# An antibody Fv against an archaeal DNA polymerase beta subunit

This site asks one binder to handle two kinds of chemistry. The target, a DNA polymerase beta subunit from Archaea, presents prolines, leucines and an isoleucine beside a stretch rich in arginine and lysine. An antibody Fv has to cover the nonpolar surface while giving the charged groups either partners or access to water.

Target sequence: MIELARSWVSSLGFEVSAFLVGSYARGDFNLWSDVDIVLVSDVFSGNPLKRLENLDPPPGFQVIPLTVSEFRRLVEKRNPLAMEALEHGVVLRDDLRIRGGV

Starting Fv: VH: QVQLQESGAGLVKPSETLSLTCGVAGGSISAFDYSWIRQPPGKGLEWIGEINYLRRTNYNPSLKSRVTISVDTSKSQFSLKLSSVTAADTAVYYCARADGFLTPVSGLQYWGQGTLVTVSS VL: DIQMTQSPSILSASVGDRVTITCRASQSDFIFIAWYQQKPGKAPTLVIYDDTKAQSGVPSRFSGTESGTEFTLTISSLQPDDFATYYCQQLSGYTSTFGQGTKLEIK

Computed backbone of the complex, before any changes:
Amino acid sequence: MIELARSWVSSLGFEVSAFLVGSYARGDFNLWSDVDIVLVSDVFSGNPLKRLENLDPPPGFQVIPLTVSEFRRLVEKRNPLAMEALEHGVVLRDDLRIRGGV
Amino acid sequence: QVQLQESGAGLVKPSETLSLTCGVAGGSISAFDYSWIRQPPGKGLEWIGEINYLRRTNYNPSLKSRVTISVDTSKSQFSLKLSSVTAADTAVYYCARADGFLTPVSGLQYWGQGTLVTVSS
Amino acid sequence: DIQMTQSPSILSASVGDRVTITCRASQSDFIFIAWYQQKPGKAPTLVIYDDTKAQSGVPSRFSGTESGTEFTLTISSLQPDDFATYYCQQLSGYTSTFGQGTKLEIK
Repeated sequence: MIELARSWVSSLGFEVSAFLVGSYARGDFNLWSDVDIVLVSDVFSGNPLKRLENLDPPPGFQVIPLTVSEFRRLVEKRNPLAMEALEHGVVLRDDLRIRGGV
Repeated sequence: QVQLQESGAGLVKPSETLSLTCGVAGGSISAFDYSWIRQPPGKGLEWIGEINYLRRTNYNPSLKSRVTISVDTSKSQFSLKLSSVTAADTAVYYCARADGFLTPVSGLQYWGQGTLVTVSS
Repeated sequence: DIQMTQSPSILSASVGDRVTITCRASQSDFIFIAWYQQKPGKAPTLVIYDDTKAQSGVPSRFSGTESGTEFTLTISSLQPDDFATYYCQQLSGYTSTFGQGTKLEIK
């Protein structure tokens, strides 16, 4: 799973930071296991459906494509998903250096 | 162009289950959050709960034991079930849509017109 | 659990007045505020989102502010179409709460 996610994220042809988040966020367990990839990049625009149209993630992954300003705003408000990505998620790629210091 | 329309029985007997469906037209049901809100006659809005873009549910704690929200993607519909109703559950019921992972920052952008459900004694 | 206190419950004003409606949250973390306008017999419509941003098509006389746990909706020059009931909504990560509403009436 993680290797497949890392391979897919590495193939993206734009500047992006990417974090694997998921079942850790709520403690809820089911057969489906939540595997979420938070993407942060300014290539994204429009509503969630429009952003997802141009992404082709592997089966079983849920992608959450945020702009830098949206991610920053969610962090300012300590949104649980954004804080998971910032503090505990597995770093898949970090072109924007979100985890890289202050 | 997204349009939401509530449907279901307008009259429900006490102790029975209130059941409503919201049809979603003019767009994909995927990638969005869907909410139910109610308003008793002459009173304010009360958030009932949501089913999010990952198909997880969040419910108003005061209603949680009685509420079920679900999605049928093949019919482009989502639904509300509220069990064990009383006269206090008489309200106009609204369905609404928000921008999934952007719901906290985008609010509830699209609302249905609402449907009155009366719980008769 | 996040409590929202909206004030005033009723606001009487004249066309041309500047009016302000306030919501206070019990905490500032996880709190995004949206504001809705509702006319009798109609569904609410989104006016302000993300605390301060006007929804598309909303007149420029509508504005939102945020300071700590206090959030406001201001109408800078009240028009006849603005007499309605207004609700704030807090949008946390998991649950949501509406304020109790402010009925804006003609004086």

All structures here are computed, and each outcome reflects a predicted score, not a measured affinity. Numbering is sequential along each chain and follows no antibody scheme. Binder residues are marked heavy or light, and unmarked residues belong to the target. Each round modifies the incumbent, the best design so far, and is compared with it.

## The P48–L49 patch and the light-chain loops

Round 1 combines heavy A31M with light I31E. Heavy A31, in CDR-H1, rests against the target's helical P48 and L49, while light I31, in CDR-L1, makes a backbone hydrogen bond to K77. The variant is predicted to bind far worse. It has no reliable placement on the target, so new contacts cannot be read. Methionine may crowd a snug spot, or glutamate may unsettle CDR-L1, but their effects cannot be separated.

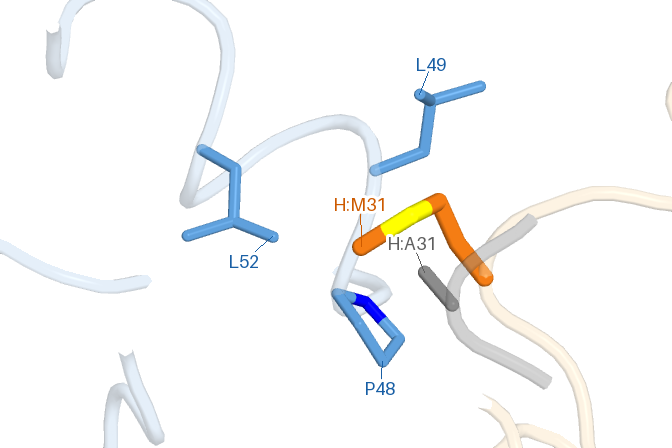
Heavy A31M beside P48, L49 and L52, with the old side chain gray, the new one orange and target residues blue. Only one of the repeated predictions is pictured each time, with dashes for its possible hydrogen bonds; the text goes by what most predictions agree on, which may be fewer bonds.

Round 2 makes light G93Y in CDR-L3, where the glycine only grazes N79. The substitution is predicted to strengthen binding and is carried forward. The tyrosine lies against P80, although heavy R56 loses its salt bridge to D36. Aromatic rings pair well with proline, and that added packing probably explains the gain.

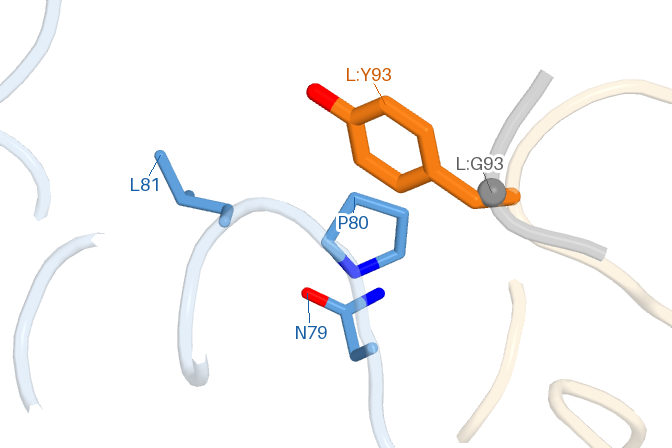
Light G93Y near the target's N79, P80 and L81.

Round 3 tests heavy F32Q, replacing a CDR-H1 ring that covers N47, P48 and L49. The result is far inferior by the score. Glutamine keeps no lasting hold on the target, and a new contact between heavy L54 and I64 does not compensate. The patch seems to need a broad nonpolar face, which a flexible amide cannot supply.

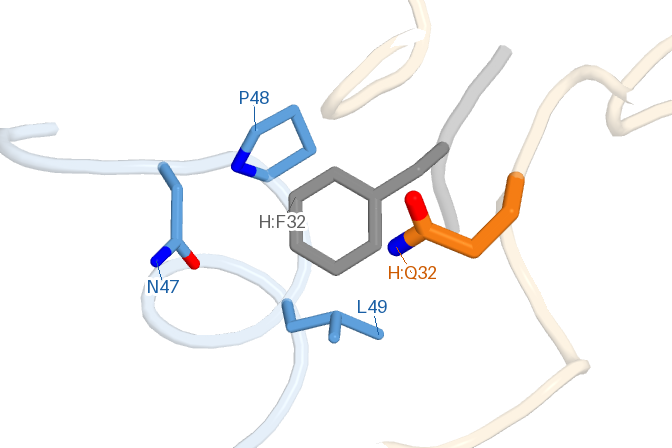
Heavy F32Q with the target's N47, P48 and L49.

In round 4, heavy S28L changes a CDR-H1 serine that touches L49. This variant is predicted to bind worse. Leucine still meets L49, and salt bridges form from heavy R56 to D36 and from light D29 to R78, so the contacts do not explain the loss.

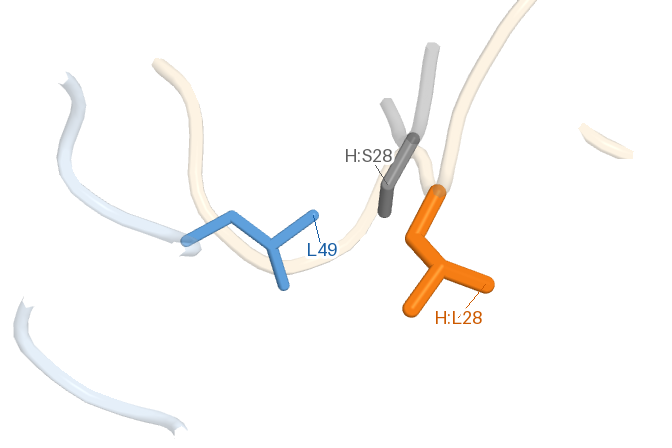
Heavy S28L next to the target's L49.

Round 5 introduces light F30D in CDR-L1. The phenylalanine leans on R78 and shares a main-chain hydrogen bond with K77. The design is predicted to bind better and becomes the incumbent. Aspartate keeps that bond, adds a hydrogen bond to N79 and sits against N79 and P80. Salt bridges from light D29 to R78 and from heavy R56 to D36 also appear, while light F32 leaves R73. A small, negatively charged acceptor plausibly suits this basic, polar loop better than a ring does.

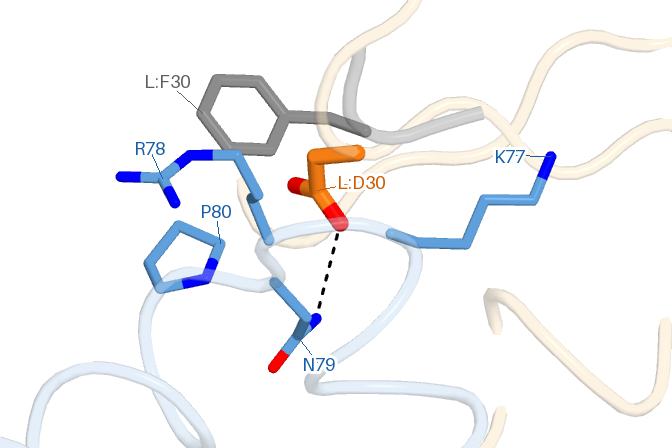
Light F30D alongside K77, R78, N79 and P80 of the target.

Round 6 tries heavy S28N, at a serine that now only brushes L49. Predicted binding is essentially unchanged, and the serine stays. Asparagine makes fuller contact with L49, which suggests that touching more of this leucine is worth little in itself.

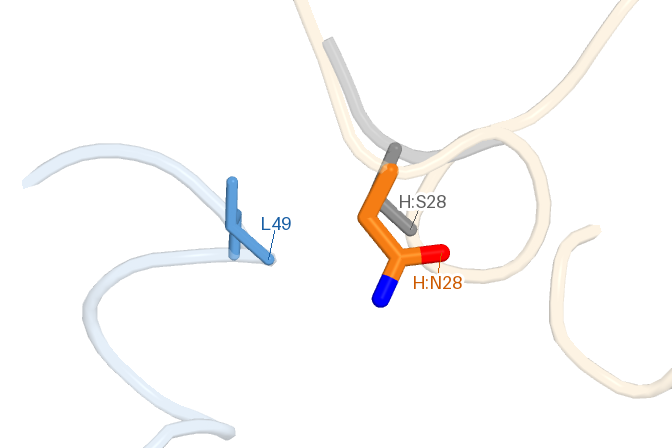
Heavy S28N beside the target's L49.

Round 7 pairs heavy F32I with light D51K. The phenylalanine spans N47, P48 and L49, and the CDR-L2 aspartate forms salt bridges with R73 and K77. Together the substitutions are predicted to weaken binding greatly. The modelled complex is too uncertain to show contacts. Lysine would be expected to repel the aspartate's former partners, and isoleucine lacks a flat ring, so either or both could be responsible.

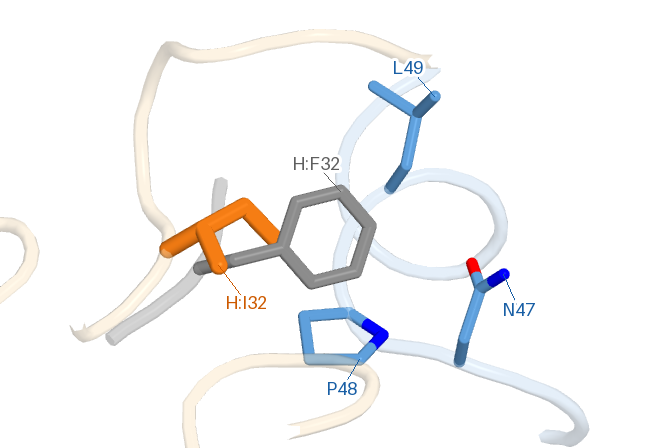
Heavy F32I near N47, P48 and L49, with the variant superimposed on the earlier design's pose.

## CDR-H3 and the contacts around K77 and P80

Round 8 joins heavy F101V to light Y94D. The CDR-H3 phenylalanine touches P48 and the strand residues I64, P65 and L66, while the CDR-L3 tyrosine rests on P80. The pair is level with the incumbent by the score and is not kept. Valine trades I64 for R51, and the aspartate finds no stable partner. Heavy L102 gains L74 as heavy D99 loses P48. Both substitutions may be harmless, or their effects may cancel.

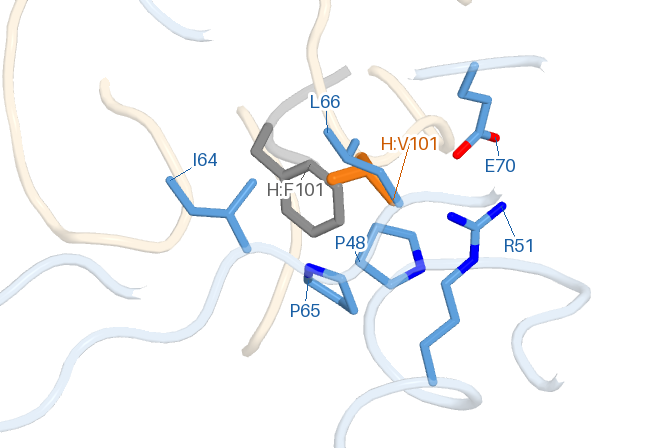
Heavy F101V among P48, R51, I64, P65, L66 and E70, with the old binder overlaid on the new pose.

Round 9 makes light D30N. The aspartate hydrogen-bonds to N79 and the K77 backbone, and it packs against N79 and P80. The amide version is predicted to bind worse. It retains the backbone bond and P80 but loses N79, while light F32 regains R73. Since the two side chains are nearly the same size, the carboxylate itself probably matters, both as an acceptor and as a charge near K77 and R78.

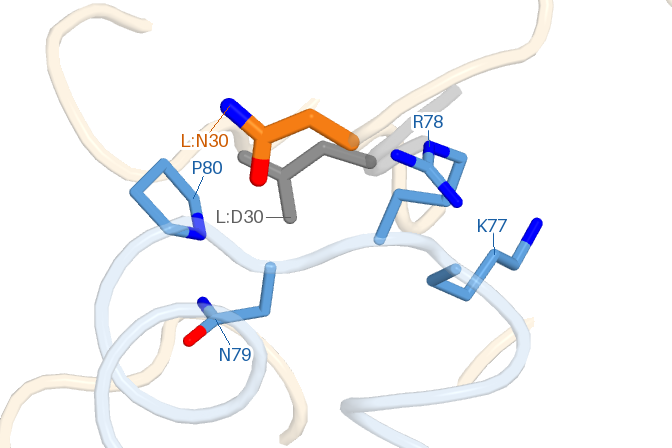
Light D30N with the target's K77, R78, N79 and P80.

In round 10, light I31V shortens a residue whose contact is a backbone hydrogen bond to K77. Predicted binding holds steady, and the incumbent stands. The bond survives, as expected of a main-chain interaction. CDR-H3 contacts shift, with heavy F101 exchanging I64 and L66 for L52, apparently at no net cost.

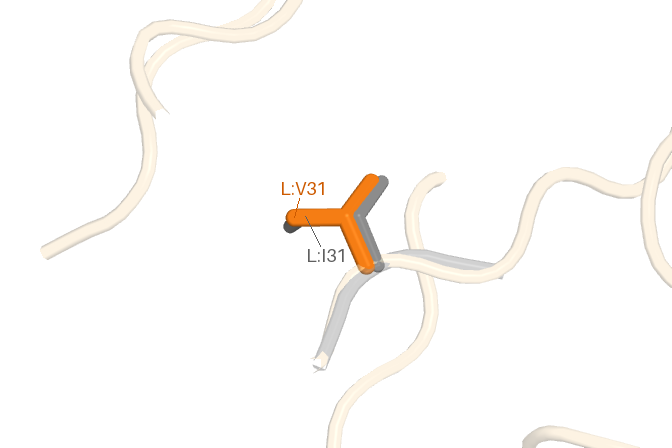
Light I31V, with no target residue near enough to draw.

Round 11 tests heavy F101L, removing the ring that contacts P48, I64, P65 and L66. The variant is predicted to bind about as well and is set aside. Leucine only skims P48, R51, P65 and L66, so the ring's packing seems to bring little net benefit.

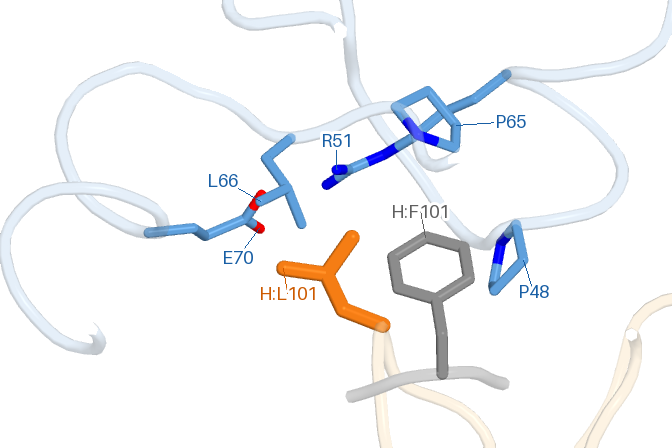
Heavy F101L near P48, R51, P65, L66 and E70, with the old binder overlaid on the new pose.

Round 12 brings heavy D99I to a CDR-H3 aspartate lying against P48. By the score it is a tie, so the aspartate remains. Isoleucine makes no persistent target contact, and heavy F32 slips off L49. The aspartate's contact with P48 therefore looks dispensable.

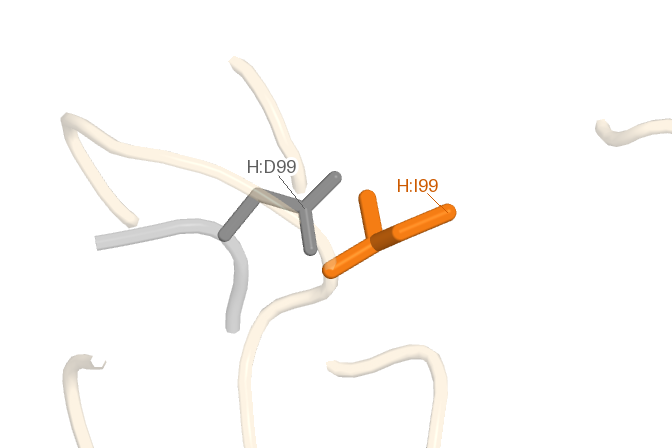
Heavy D99I, with the old binder overlaid on the new pose and no target residue close enough to show.

Round 13 makes heavy V105Y at a CDR-H3 valine that scarcely reaches L74. Predicted binding is much the same, and the substitution is dropped. Tyrosine meets E70, while heavy F101 gives up I64 and L66 for L52 and heavy D99 leaves P48. Gains and losses along the loop may balance.

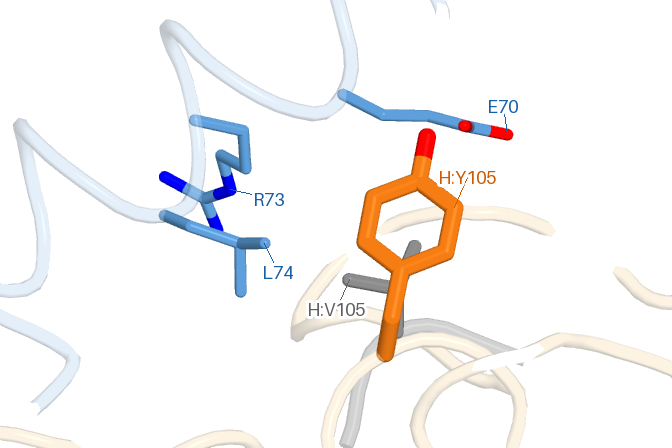
Heavy V105Y facing the target's E70, R73 and L74.

Round 14 combines heavy F101V and heavy V105L. The phenylalanine contacts P48, I64, P65 and L66, and the valine sits at the edge of L74. This design is superior by the score, and both substitutions enter the incumbent. Heavy V101 fits against P48, R51, P65 and L66, and heavy L105 reaches E70 and L74. Heavy L102 also gains L74, while heavy D99 loses P48. Redistributing bulk may seat the loop better against the helix carrying L74, though neither substitution is tested alone.

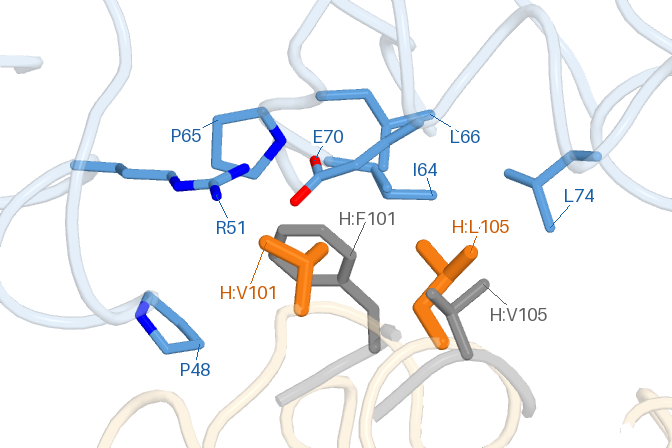
Heavy F101V and heavy V105L amid P48, R51, I64, P65, L66, E70 and L74, with the old binder overlaid on the new pose.

## The L74–P80 stretch and the V63 strand

Round 15 tries light D29I in CDR-L1, where the aspartate lies along R78 and forms a salt bridge with it. The variant is predicted to bind comparably and is not adopted. Isoleucine makes only glancing contact with K77 and R78. The bridge seems to add little, perhaps because water competes for both charges.

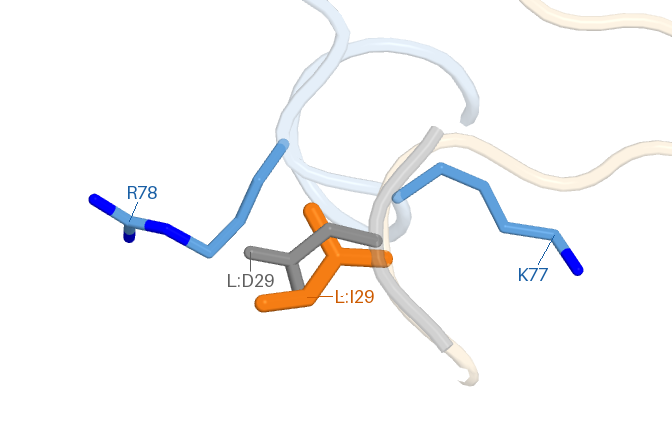
Light D29I beside the target's K77 and R78.

In round 16, light Y94T replaces a ring resting on P80. The score hardly moves, and the tyrosine stays. Threonine has no consistent target contact, but light Y93 and light D30 also cover P80, which may make this ring redundant.

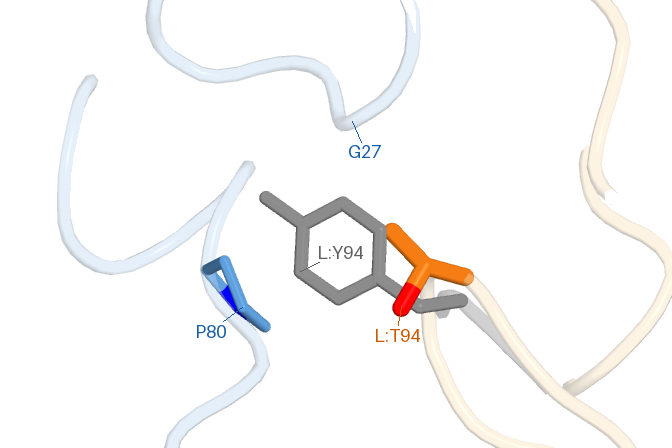
Light Y94T with the target's G27 and P80.

Round 17 couples heavy V101Y with light F32E. The valine touches P48, R51, P65 and L66, and the CDR-L1 phenylalanine lies across L74 and K77. The combination is predicted to weaken binding. Tyrosine swaps L66 for I64 and hydrogen-bonds to the V63 backbone, while glutamate keeps only K77. Heavy Y53 loses L52, and light D30 loses N79. Lost packing on L74 or displacement by the larger tyrosine could each outweigh the new bond.

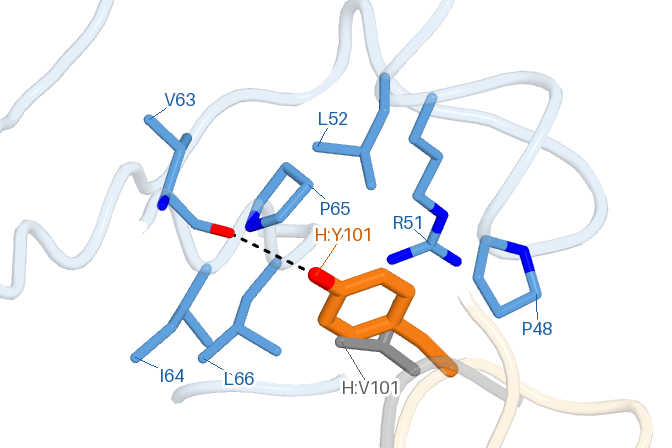
Heavy V101Y among the target's P48, R51, L52, V63, I64, P65 and L66.

Round 18 makes heavy Y53F and light F32R. The CDR-H2 tyrosine contacts L52 and hydrogen-bonds to the V63 backbone, while the phenylalanine covers L74 and K77. The variant is far inferior by the score and yields no trustworthy model of the complex. Removing the hydroxyl probably costs the hydrogen bond, and arginine would bring positive charge close to K77, but the share of each is unknown.

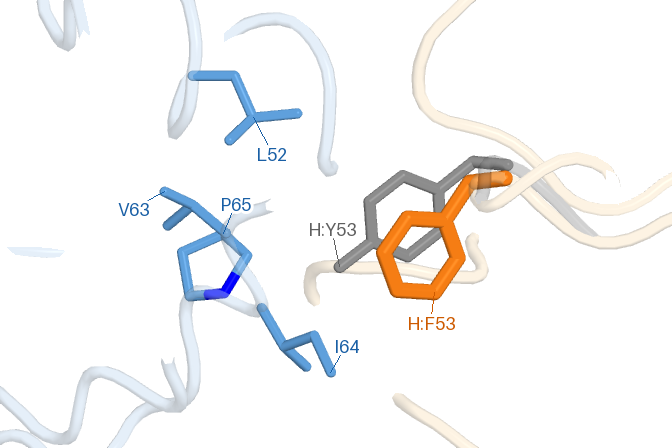
Heavy Y53F near L52, V63, I64 and P65, with the variant superimposed on the earlier design's pose.

## The whole interface

The best design of the series comes from round 14 and carries heavy F101V, heavy V105L, light F30D and light G93Y. It is predicted to bind far better than the start, and its interface is modelled with confidence.

Final Fv: VH: QVQLQESGAGLVKPSETLSLTCGVAGGSISAFDYSWIRQPPGKGLEWIGEINYLRRTNYNPSLKSRVTISVDTSKSQFSLKLSSVTAADTAVYYCARADGVLTPLSGLQYWGQGTLVTVSS VL: DIQMTQSPSILSASVGDRVTITCRASQSDDIFIAWYQQKPGKAPTLVIYDDTKAQSGVPSRFSGTESGTEFTLTISSLQPDDFATYYCQQLSYYTSTFGQGTKLEIK

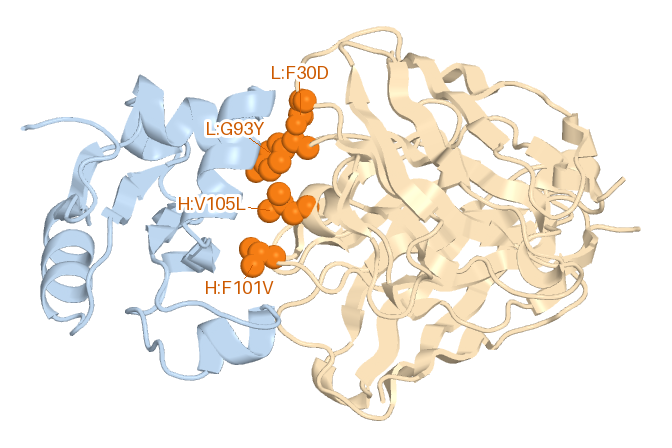
The whole final complex, with the target pale blue, the binder pale orange and side chains that differ from the start as orange spheres.

On the heavy chain, the predictions favor an aromatic ring at heavy 32, over N47, P48 and L49. In CDR-H3 they favor aliphatic packing, with heavy V101 against P48 and the strand, and heavy L102 and heavy L105 on L74. A small heavy A31 and the hydroxyl of heavy Y53 look worth keeping, although that evidence comes only from paired substitutions.

On the light chain, they favor a carboxylate at light 30 for N79, backbone hydrogen bonds to K77, and a tyrosine at light 93 on P80. Light D50 and light D51 supply negative charge to the basic helix, and light F32 covers L74. Light 29, light 94 and heavy 99 tolerate the replacements tried, despite losing contacts.

The predictions argue against glutamine at heavy 32, leucine at heavy 28 and a neutral amide at light 30. Less certainly, they warn against either charge at light 32 and against a positive charge at light 51, facing R73 and K77.